The target is an HD domain-containing protein from Bacteroidales, possibly a single domain of it.

Target sequence: MINEALKNYISTAILSQYDNFDKGHDRRHIDHVITESLTLAQAYDVDKNMVYTIAAYHDIGIPRGRKEHHIFSGEILAADHHLRQWFTEEQITTMCEAIEDHRASSKNPPRTIYGCIVAEADREISVETTLKRTLQFGLNNYPDESFEFHLQRAIKHLNDKYAEGGYLKLYLHSEANERGLAELRTLIADKEKLMERLKILFENELNQRSF

Starting nanobody, numbered sequentially along the chain: QVQLQESGGGLVQAGGSLRLSCAASGNIRSLNLMGWYRQAPGKERELVASIFGPAVQNYADSVKGRFTISRDNAKNTVYLQMNSLKPEDTAVYYCAAGSITRPRGRFVDEEQYSYWGQGTQVTVSS

The two are predicted to dock like this:
């Protein structure tokens, strides 16, 4: 059970900040990571307040710089004096480490189970979600580029990260992520189907943004 | 009640290979943290490699690229494949295990390992 005072503070002070983030890293994504993290945590003897807090803060540092957002997010958590109402300094350090360790491109595995949980929850691997997030990232960061640019960027990213030998790292290998990765790899290997699926999703994304 | 039994140690020439095995028995369902430690004469025991769950592997810097930890859940066995062995790898190698349901602290911290085998000698001659 999550402490109600902690939940109220984080919802008001932290989760609300995500309302202004780009699609793919907005409140919907954070809510998913929170839910999945708490679900994964059920298999382990862990502090659920820490699991919740890690998930809530894990992307908060994006406005300071996307490349090192995991470092900035950890710094924001560590500097938040309100969290000391619920956590010891050792717990704060552990949560900061978990956030630093969550990146898919990280060179080293997470130091603790807390990092494994948030990293697994953050992956959110499914064909639909992964393709949508890939296109959303492109549109948010390269808004003036052509349709062809966005499709080629998406194809390259999907191959670099998710294809066999790609840089994605899974640590807990949840059934949902394993199934999603297998399906995604099948689609990536079929270039014709991948392109057609991306075109449909790109059109849908533009329609949702035009109003 | 968990018992760990190491095997596969022995004498090998520098540049050679050995594969250590550790069979776990008893009430082992909760043992998702497994590792190998080693202790050379006159030195403190040190982590060689650890594995948590399906994919979280850690290695001492001195063995990275040469040693590989793996596990076979069907056999409840963890392995240490040791390649390109050096005289400084000479030590008693201990299998260690900890509980998945109560992980505390970092995976590489010795305090996470509640169960230990008796050790197996690995000697690397020049």
């Amino acid at each position: 059970m999550i402490n109600e005072a902690l939940k109220n503070y984080i919802s008001t002070a932290i989760l609300s900040q995500y309302d202004n983030f780009d699609k793919g890293h907005d409140r919907r994504h954070i809510d998913h990571v929170i839910t999945e993290s708490l679900t994964l945590a059920q298999a382990y003897d862990v502090d659920k307040n820490m699991v919740y807090t890690i998930a809530a803060y894990h992307d908060i540092g994006i406005p300071r710089g996307r490349k090192e957002h995991h470092i900035f997010s950890g710094e924001i958590l560590a500097a938040d004096h309100h969290l000391r109402q619920w956590f010891t300094e050792e717990q704060i350090t552990t949560m900061c480490e978990a956030i630093e360790d969550h990146r898919a491109s990280s060179k080293n595995p997470p130091r603790t189970i807390y990092g494994c949980i948030v990293a697994e929850a953050d992956r959110e691997i499914s064909v639909e979600t992964t393709l949508k997030r890939t296109l959303q990232f492109g549109l948010n960061n390269y808004p003036d580029e052509s349709f062809e640019f966005h499709l080629q960027r998406a194809i390259k990213h999907l191959n670099d990260k998710y294809a066999e030998g790609g840089y994605l790292k899974l640590y807990l290998h949840s059934e949902a992520n394993e199934r999603g990765l297998a399906e995604l790899r099948t689609l990536i290997a079929d270039k014709e189907k991948l392109m057609e699926r991306l075109k449909i999703l790109f059109e849908n994304e533009l329609n949702q943004r035009s109003f | 009640q968990v018992q760990l039994q190491e095997s596969g140690g022995g004498l090998v020439q520098a540049g050679g290979s050995l594969r250590l095995s550790c069979a776990a028995s008893g009430n082992i369902r909760s043992l998702n943290l497994m590792g190998w430690y080693r202790q050379a004469p006159g030195k403190e025991r040190e982590l060689v490699a650890s594995i948590f769950g399906p994919a979280v592997q850690n290695y001492a810097d001195s063995v990275k690229g040469r040693f590989t930890i793996s596990r076979d859940n069907a056999k409840n066995t963890v392995y240490l494949q040791m390649n390109s062995l050096k005289p400084e790898d000479t030590a008693v190698y201990y299998c260690a295990a900890g509980s998945i349901t109560r992980p505390r602290g970092r995976f590489v911290d010795e305090e996470q390992y509640s169960y230990w085998g008796q050790g197996t000698q690995v000697t690397v001659s020049s």

All structures and binding outcomes here were predicted by computer, and none was measured experimentally.

## Round 1

The binder received Pro54→Leu in CDR2 and Phe107→Asp in CDR3. Pro54 had rested against the target's Leu172 and His173. Phe107 had lain across the target's Arg111, Thr112, Ile113 and Cys116, sharing a backbone hydrogen bond with Arg111.

As far as predicted binding went, the pair was highly detrimental, and the starting design remained the baseline. The variant could not be placed reliably on the target. A small, charged aspartate probably suited the partly hydrophobic patch poorly, though losing the rigid proline may also have mattered.

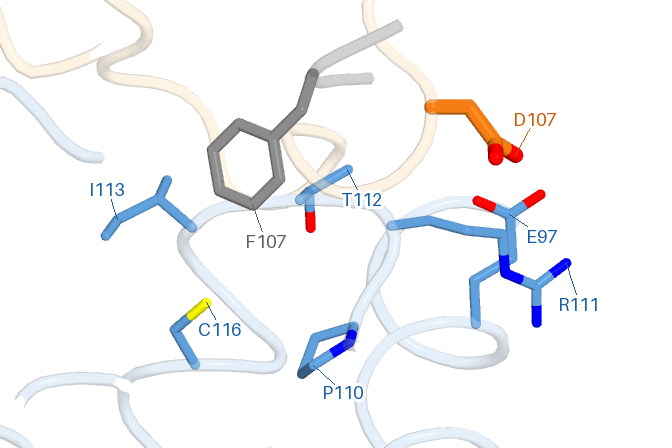
Phe107→Asp overlaid on the earlier pose near target Arg111, Ile113 and Cys116, with the old side chain gray, the new one orange and target residues blue. Dashes in these pictures mark polar contacts in a single prediction; only those that persist from model to model count as bonds in the text.

## Round 2

Thr101→Leu and Phe107→Trp both altered CDR3. Thr101 had shared a backbone hydrogen bond with target Asp45, while Phe107 covered the patch around target Ile113.

Introduced into the binder, these mutations severely compromised predicted affinity and were dropped. No dependable binding mode emerged. Tryptophan's larger ring may not have fitted, or leucine may have disturbed the loop.

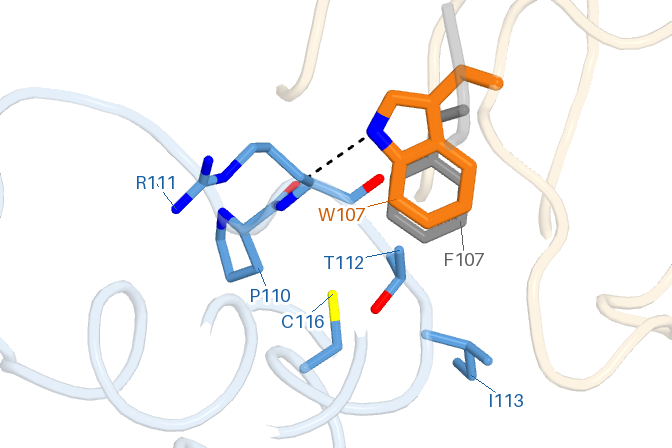
Phe107→Trp beside target Arg111, Thr112, Ile113 and Cys116.

## Round 3

Thr101→Asn was paired with Arg106→Gln. Thr101 had bonded to target Asp45 through its backbone. Arg106 had formed a salt bridge with target Glu97 while lying against the like-charged target Arg111.

With both introduced, the model showed much looser binding, so the baseline stayed. The complex was too uncertain to read, but the shorter glutamine may have offered too little to replace arginine's contacts.

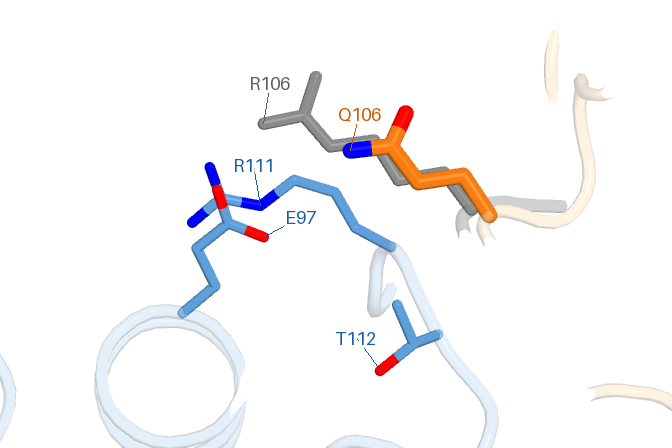
Arg106→Gln near target Glu97, Arg111 and Thr112.

## Round 4

This round combined Val56→Arg, Arg102→Asn and Arg106→Glu. Val56 in CDR2 had touched target Pro109 and Tyr171, and the arginines had formed salt bridges with target Asp45 and Glu97, respectively.

Once these were in the sequence, predicted affinity was far lower, and none was kept. No trustworthy pose was found. Glu106 could have been repelled by target Glu97, and Arg56 put a long, charged side chain at a small hydrophobic contact.

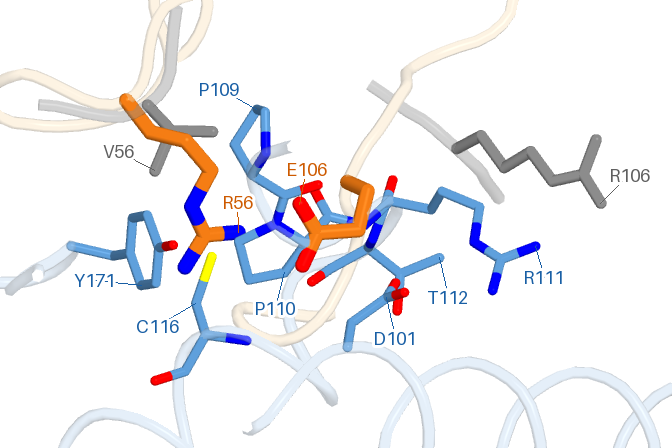
Val56→Arg and Arg106→Glu overlaid on the earlier pose near target Pro109, Arg111 and Tyr171.

## Round 5

Pro54→Ser replaced the ring beside target Leu172 and His173, and Arg106→Gly removed the side chain that reached target Glu97.

The sequence containing them was predicted to bind far more loosely and was set aside. Its placement was unresolved. Both mutations removed contact surface and added flexibility, which may have made the loops harder to hold in shape.

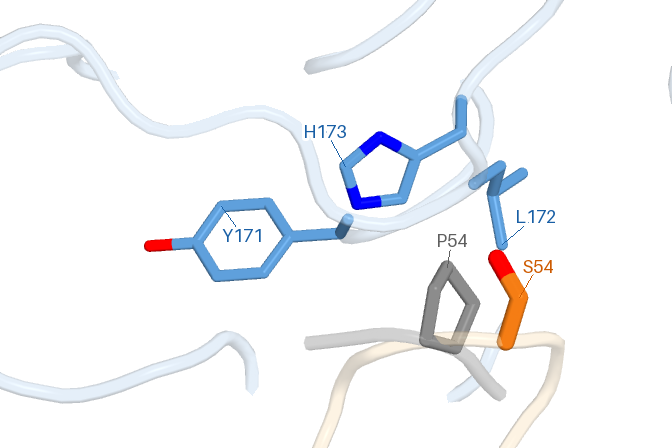
Pro54→Ser beside target Tyr171, Leu172 and His173.

## Round 6

Arg102→Gln and Pro103→Ile changed neighboring CDR3 residues. Arg102 had formed a salt bridge with target Asp45, and Pro103 had touched target Ile113.

With both present, the binder's modelled hold tightened, and this became the baseline. Gln102 made no lasting contact. Ile103 nestled against target Tyr44 and Ile113 and formed a backbone hydrogen bond with Asp45. Binder Phe52 also gained contacts with target Tyr44, Cys116 and Leu172, while binder Arg106 lost its contact with target Arg111.

Unlike proline, isoleucine has a backbone NH to donate. That and its hydrophobic side chain may have outweighed the lost salt bridge, although the mutations were not tested separately.

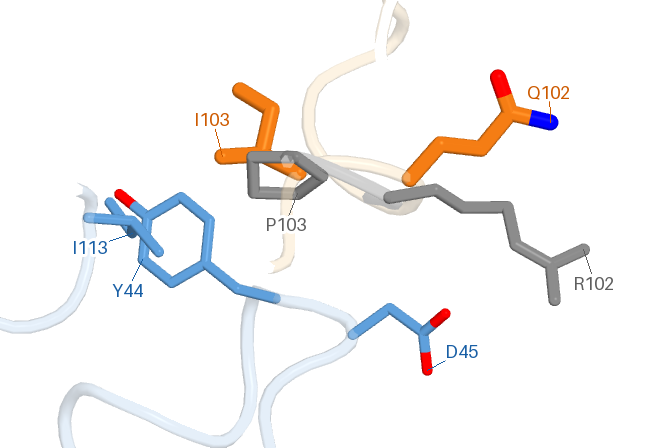
Pro103→Ile and Arg102→Gln near target Tyr44, Asp45 and Ile113.

## Round 7

The mutations were Gln57→Val in CDR2, with Thr101→Phe and Ile103→Arg in CDR3. Gln57 had grazed target Pro109, Thr101 now only brushed target Ala43 and Asp45, and Ile103 lay against target Tyr44 and Ile113.

For predicted binding, the set was detrimental and was rejected. Val57 stayed peripheral, and Phe101 met target Tyr44 and Asp45. Arg103 kept the backbone bond to Asp45, added a salt bridge there and hydrogen-bonded with target Tyr114, but gave up isoleucine's hydrophobic contacts. Binder Phe52 also lost target Cys116 and Leu172. The new interactions apparently did not repay the lost packing.

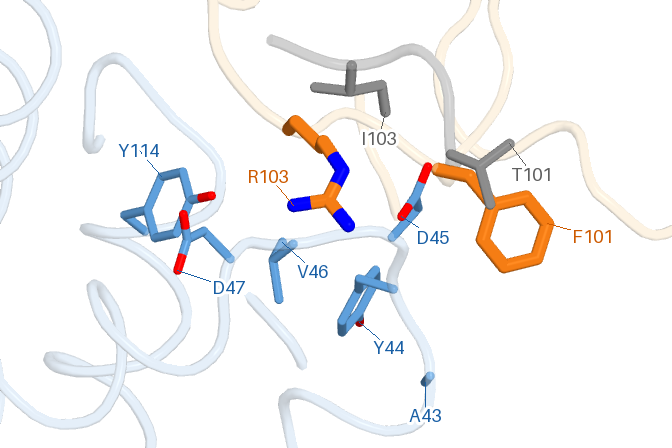
Ile103→Arg and Thr101→Phe near target Tyr44, Asp45 and Tyr114, with the old binder overlaid on the new pose.

## Round 8

Gly53→Leu and Gln57→Thr both fell in CDR2. Gly53 had no regular partner on the target, and Gln57 only skimmed target Pro109.

In the binder, the pair sharply reduced predicted affinity, leaving the baseline unchanged. Leu53 found no stable contact, and Thr57 skimmed Pro109 as before. The contacts did not explain the loss.

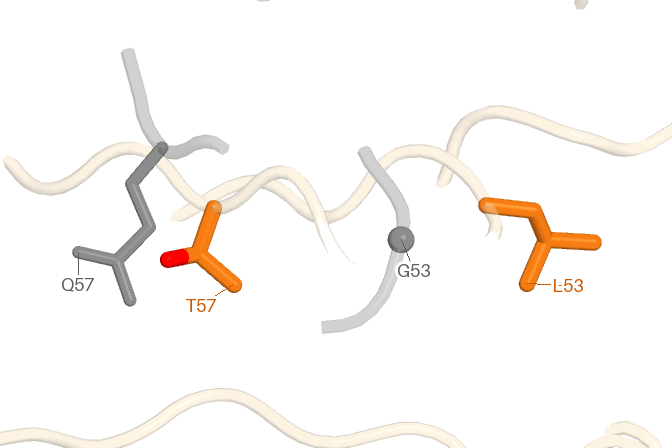
Gly53→Leu and Gln57→Thr, with no target residue near enough to draw.

## Round 9

Phe52→Leu in CDR2 accompanied Gly105→Asp and Phe107→Thr in CDR3. Phe52 had contacted target Tyr44, Ile113, Cys116 and Leu172. Gly105 had shared a backbone hydrogen bond with target Ile113, beside the patch covered by Phe107.

When these were introduced, the prediction showed much looser binding, and they were discarded. The binder had no reliable placement. Losing both aromatic rings probably stripped much of the hydrophobic interface, and aspartate may have strained the backbone at 105.

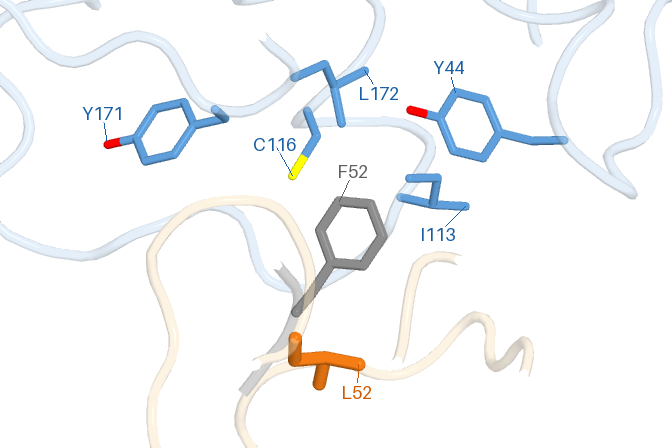
Phe52→Leu among target Tyr44, Ile113, Cys116 and Leu172.

## Round 10

CDR3 received Ile100→Phe, Gln102→Arg and Arg104→Tyr. Ile100 had leaned on target Tyr44, Gln102 had no persistent contact, and Arg104 had formed a salt bridge with target Asp45.

Once they were in place, computed affinity was much lower, so the baseline stood. The pose shifted: Phe100 only grazed target Asp45 and Ile113, Arg102 only brushed Asp45, and Tyr104 had no steady partner. Binder Ile103 also lost target Tyr44. The bulky rings may have unseated the loop, and restoring Arg102 did not restore its salt bridge.

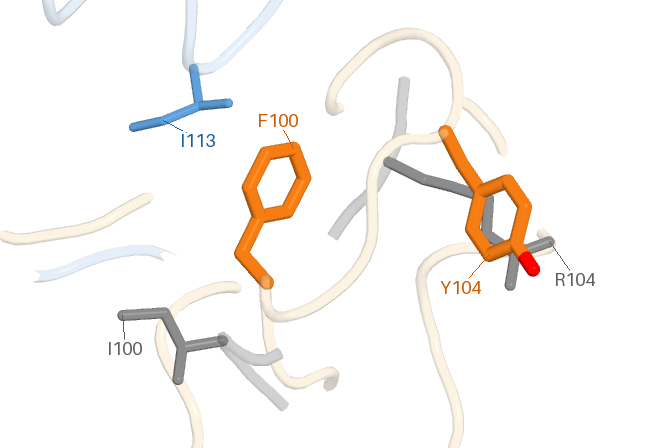
Arg104→Tyr and Ile100→Phe with target Ile113, the old binder overlaid on the new pose.

## Round 11

Ile100→Met changed a residue lying against target Tyr44, and Gly105→His changed one whose backbone bonded to target Ile113.

The sequence carrying both was predicted to bind more loosely and was not kept. Met100 preserved the Tyr44 contact, but His105 lost the backbone bond and only brushed target Glu90 and Thr112. Binder Ile103 also lost its backbone bond to target Asp45. This stretch may need a glycine at 105 to bring its backbone close to the target.

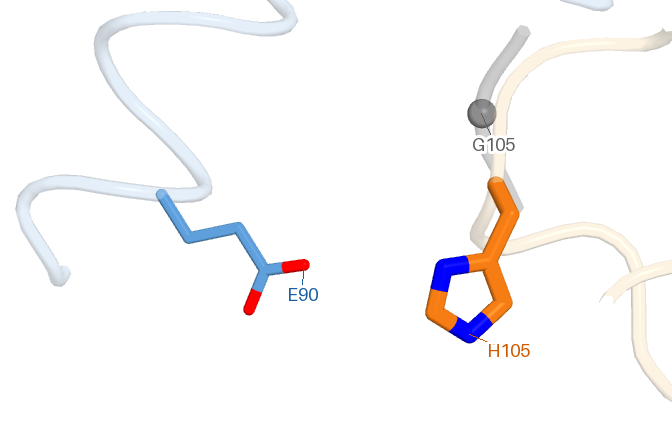
Gly105→His near target Glu90, with the old binder overlaid on the new pose.

## Round 12

This round brought Phe52→Ile, Thr101→Ile and Phe107→Ala. Both phenylalanines had touched target Ile113 and Cys116, among other residues, while Thr101 sat lightly against target Ala43 and Asp45.

With these present, the predicted hold loosened greatly, and the baseline was retained. No credible complex was obtained. The replacements were hydrophobic, but isoleucine and alanine probably could not fill the space left by the rings.

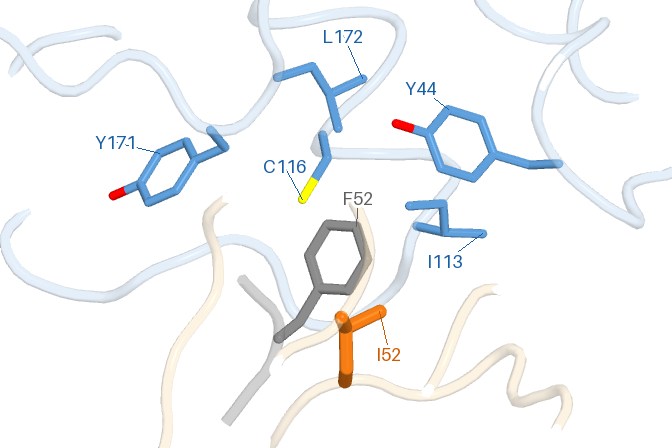
Phe52→Ile among target Tyr44, Ile113, Cys116 and Leu172.

## Round 13

Gln57→Ser, Ile103→Arg and Phe107→Leu were made together. Gln57 had grazed target Pro109, Ile103 had engaged target Tyr44, Asp45 and Ile113, and Phe107 had spanned target Arg111, Thr112, Ile113 and Cys116.

As far as modelled binding went, the combination was very detrimental and was dropped. The binder shifted, with Ser57 still marginal and Arg103 now forming a salt bridge with target Glu90. Leu107 kept Arg111 and Thr112 but missed Ile113 and Cys116. Losing hydrophobic anchors at both 103 and 107 may have let the loop slide.

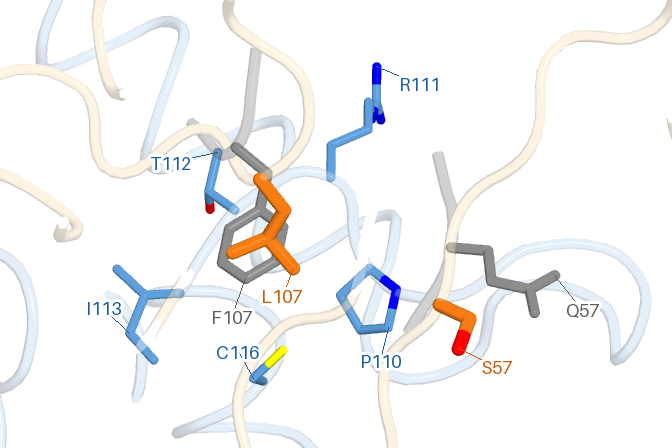
Phe107→Leu and Gln57→Ser with target Pro110, Arg111, Ile113 and Cys116.

## Round 14

Gln57→Thr and Asn58→His in CDR2 joined Arg106→Tyr in CDR3. Gln57 had skimmed target Pro109, and Asn58 had hydrogen-bonded to the backbone of target Pro110. Arg106 had touched target Thr112 and formed a salt bridge with Glu97.

Introduced together, they improved predicted affinity and were carried forward as the baseline. Thr57 remained marginal, while His58 kept the Pro110 bond and added contact with Pro109. Tyr106 hydrogen-bonded to Glu97 and lay against Glu97, Arg111 and Thr112.

Tyrosine plausibly suited this mixed-charge surface because it offered a hydrogen bond and a broad ring without repelling Arg111. Its share of the gain was not isolated.

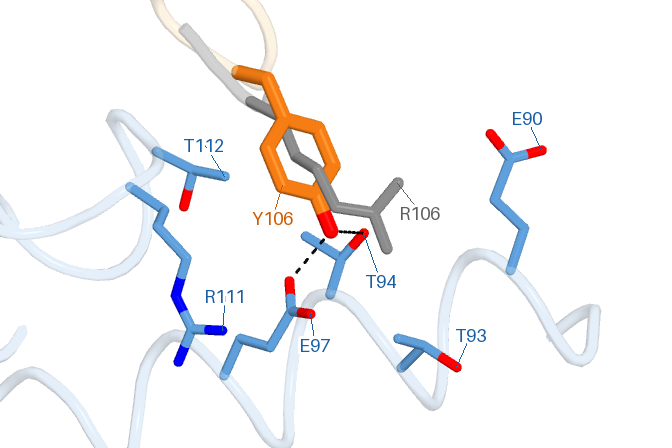
Arg106→Tyr beside target Glu97, Arg111 and Thr112.

## Round 15

Gly53→Leu and Ala55→Pro in CDR2 came with Val108→Gly in CDR3. None of the old residues had consistently touched the target.

With these introduced, the model showed tighter binding, and the variant became the baseline. Leu53 settled against target Leu172 and His173, and Pro55 against target Lys169 and Tyr171, while Gly108 stayed out of contact. Binder Pro54 gained a backbone hydrogen bond to His173. In exchange, binder Phe52 lost target Ile113 and Cys116, and binder His58 lost target Pro109.

Leu53 had found no partner in round 8, so its value seemed to depend on context. Pro55 may have shaped CDR2 so that the leucine could reach the target's loop.

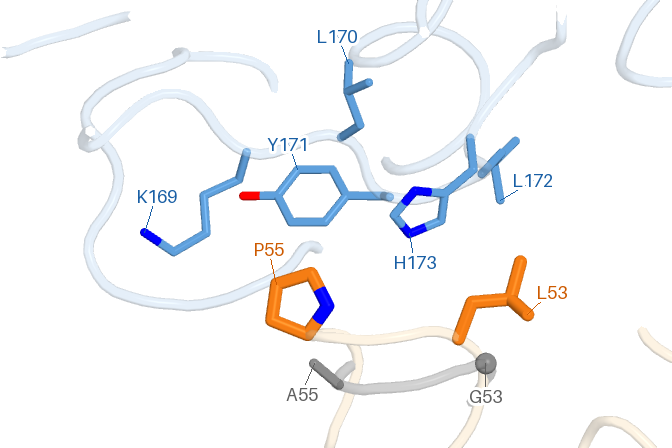
Ala55→Pro and Gly53→Leu along the target loop from Lys169 to His173.

## Round 16

Phe52→Leu was paired with Arg104→Leu. Phe52 now rested on target Tyr44, and Arg104 lay against target Asp45.

Once both were in the sequence, predicted affinity was far lower, and neither was kept. The pose could not be trusted. Leucine may have been too small at 52 and a poor neighbor for the acidic Asp45 at 104.

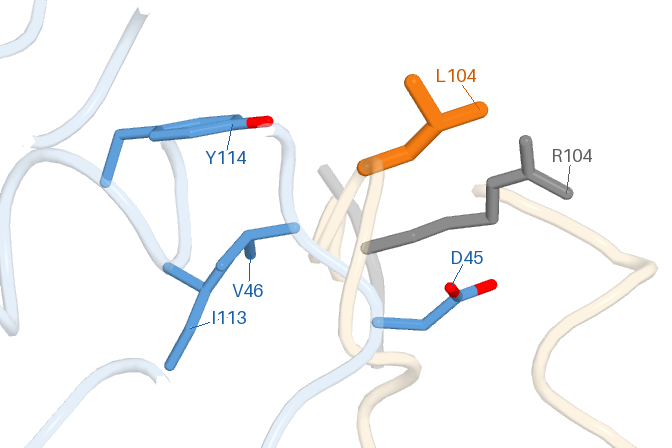
Arg104→Leu overlaid on the earlier pose near target Asp45, Ile113 and Tyr114.

## Round 17

Phe52→Ile replaced the ring against target Tyr44, and Tyr106→Thr replaced the one spanning target Glu97, Arg111 and Thr112.

This sequence was computed to bind much more loosely, so the baseline remained. No clear binding mode emerged. Threonine kept a hydroxyl but was probably too short to reach Glu97, and both positions lost aromatic surface.

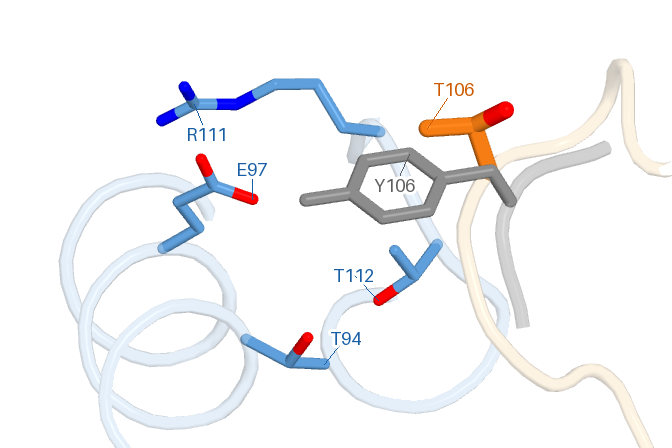
Tyr106→Thr overlaid on the earlier pose near target Glu97, Arg111 and Thr112.

## Round 18

CDR3 received Ile100→Phe, Thr101→Trp and Tyr106→Glu. Ile100 had touched target Tyr44, Thr101 had brushed target Ala43, Tyr44 and Asp45, and Tyr106 had hydrogen-bonded to target Glu97.

With these present, the predicted hold loosened drastically, and they were rejected. The model could not place the binder with confidence. Adjacent large rings may have crowded the Tyr44 region, and Glu106 again risked repulsion from Glu97.

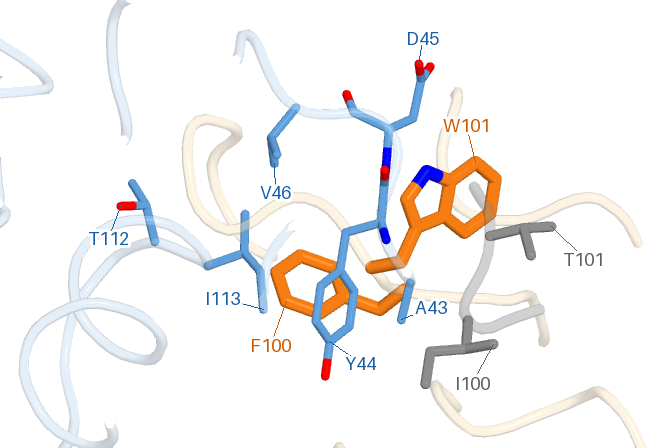
Thr101→Trp and Ile100→Phe overlaid on the earlier pose near target Ala43, Tyr44 and Asp45.

## What the predictions favor

The best design came from round 15 and carried the mutations of rounds 6, 14 and 15. It was predicted to bind far better than the starting nanobody, with a confidently modelled interface.

Final sequence: QVQLQESGGGLVQAGGSLRLSCAASGNIRSLNLMGWYRQAPGKERELVASIFLPPVTHYADSVKGRFTISRDNAKNTVYLQMNSLKPEDTAVYYCAAGSITQIRGYFGDEEQYSYWGQGTQVTVSS

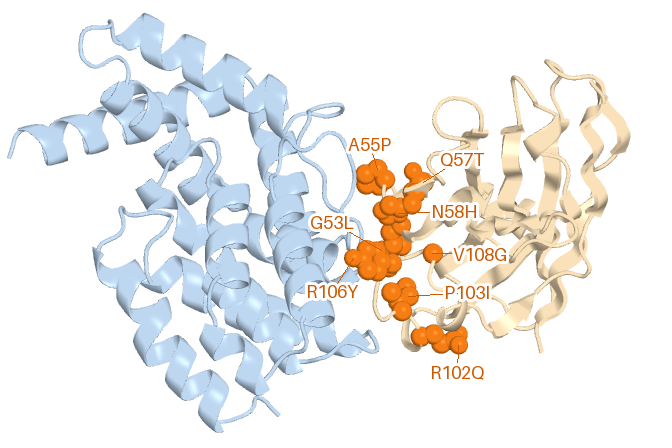
The final complex, with the target pale blue, the binder pale orange and side chains differing from the start as orange spheres.

Every variant changed several residues, so preferences at single positions remain inferences. The predictions favored hydrophobic coverage of the target's Tyr44, Ile113 and Cys116: phenylalanine at binder positions 52 and 107, isoleucine at 100 and 103, and valine at 56. They also favored close backbone pairing, from binder Ile103 to target Asp45 and from binder Gly105 to target Ile113, with binder Arg104 beside Asp45.

At binder position 106, tyrosine suited the target's Glu97 and Arg111. In CDR2, Leu53, Pro54 and Pro55 together fitted the target loop from Lys169 to His173, while His58 bonded to the backbone of target Pro110.

The predictions argued against replacing either phenylalanine, adding large rings at 100 or 101, giving position 105 a side chain, or putting a short or acidic residue at 106. They also disfavored arginine at 103, where new salt bridges came at the expense of hydrophobic contact.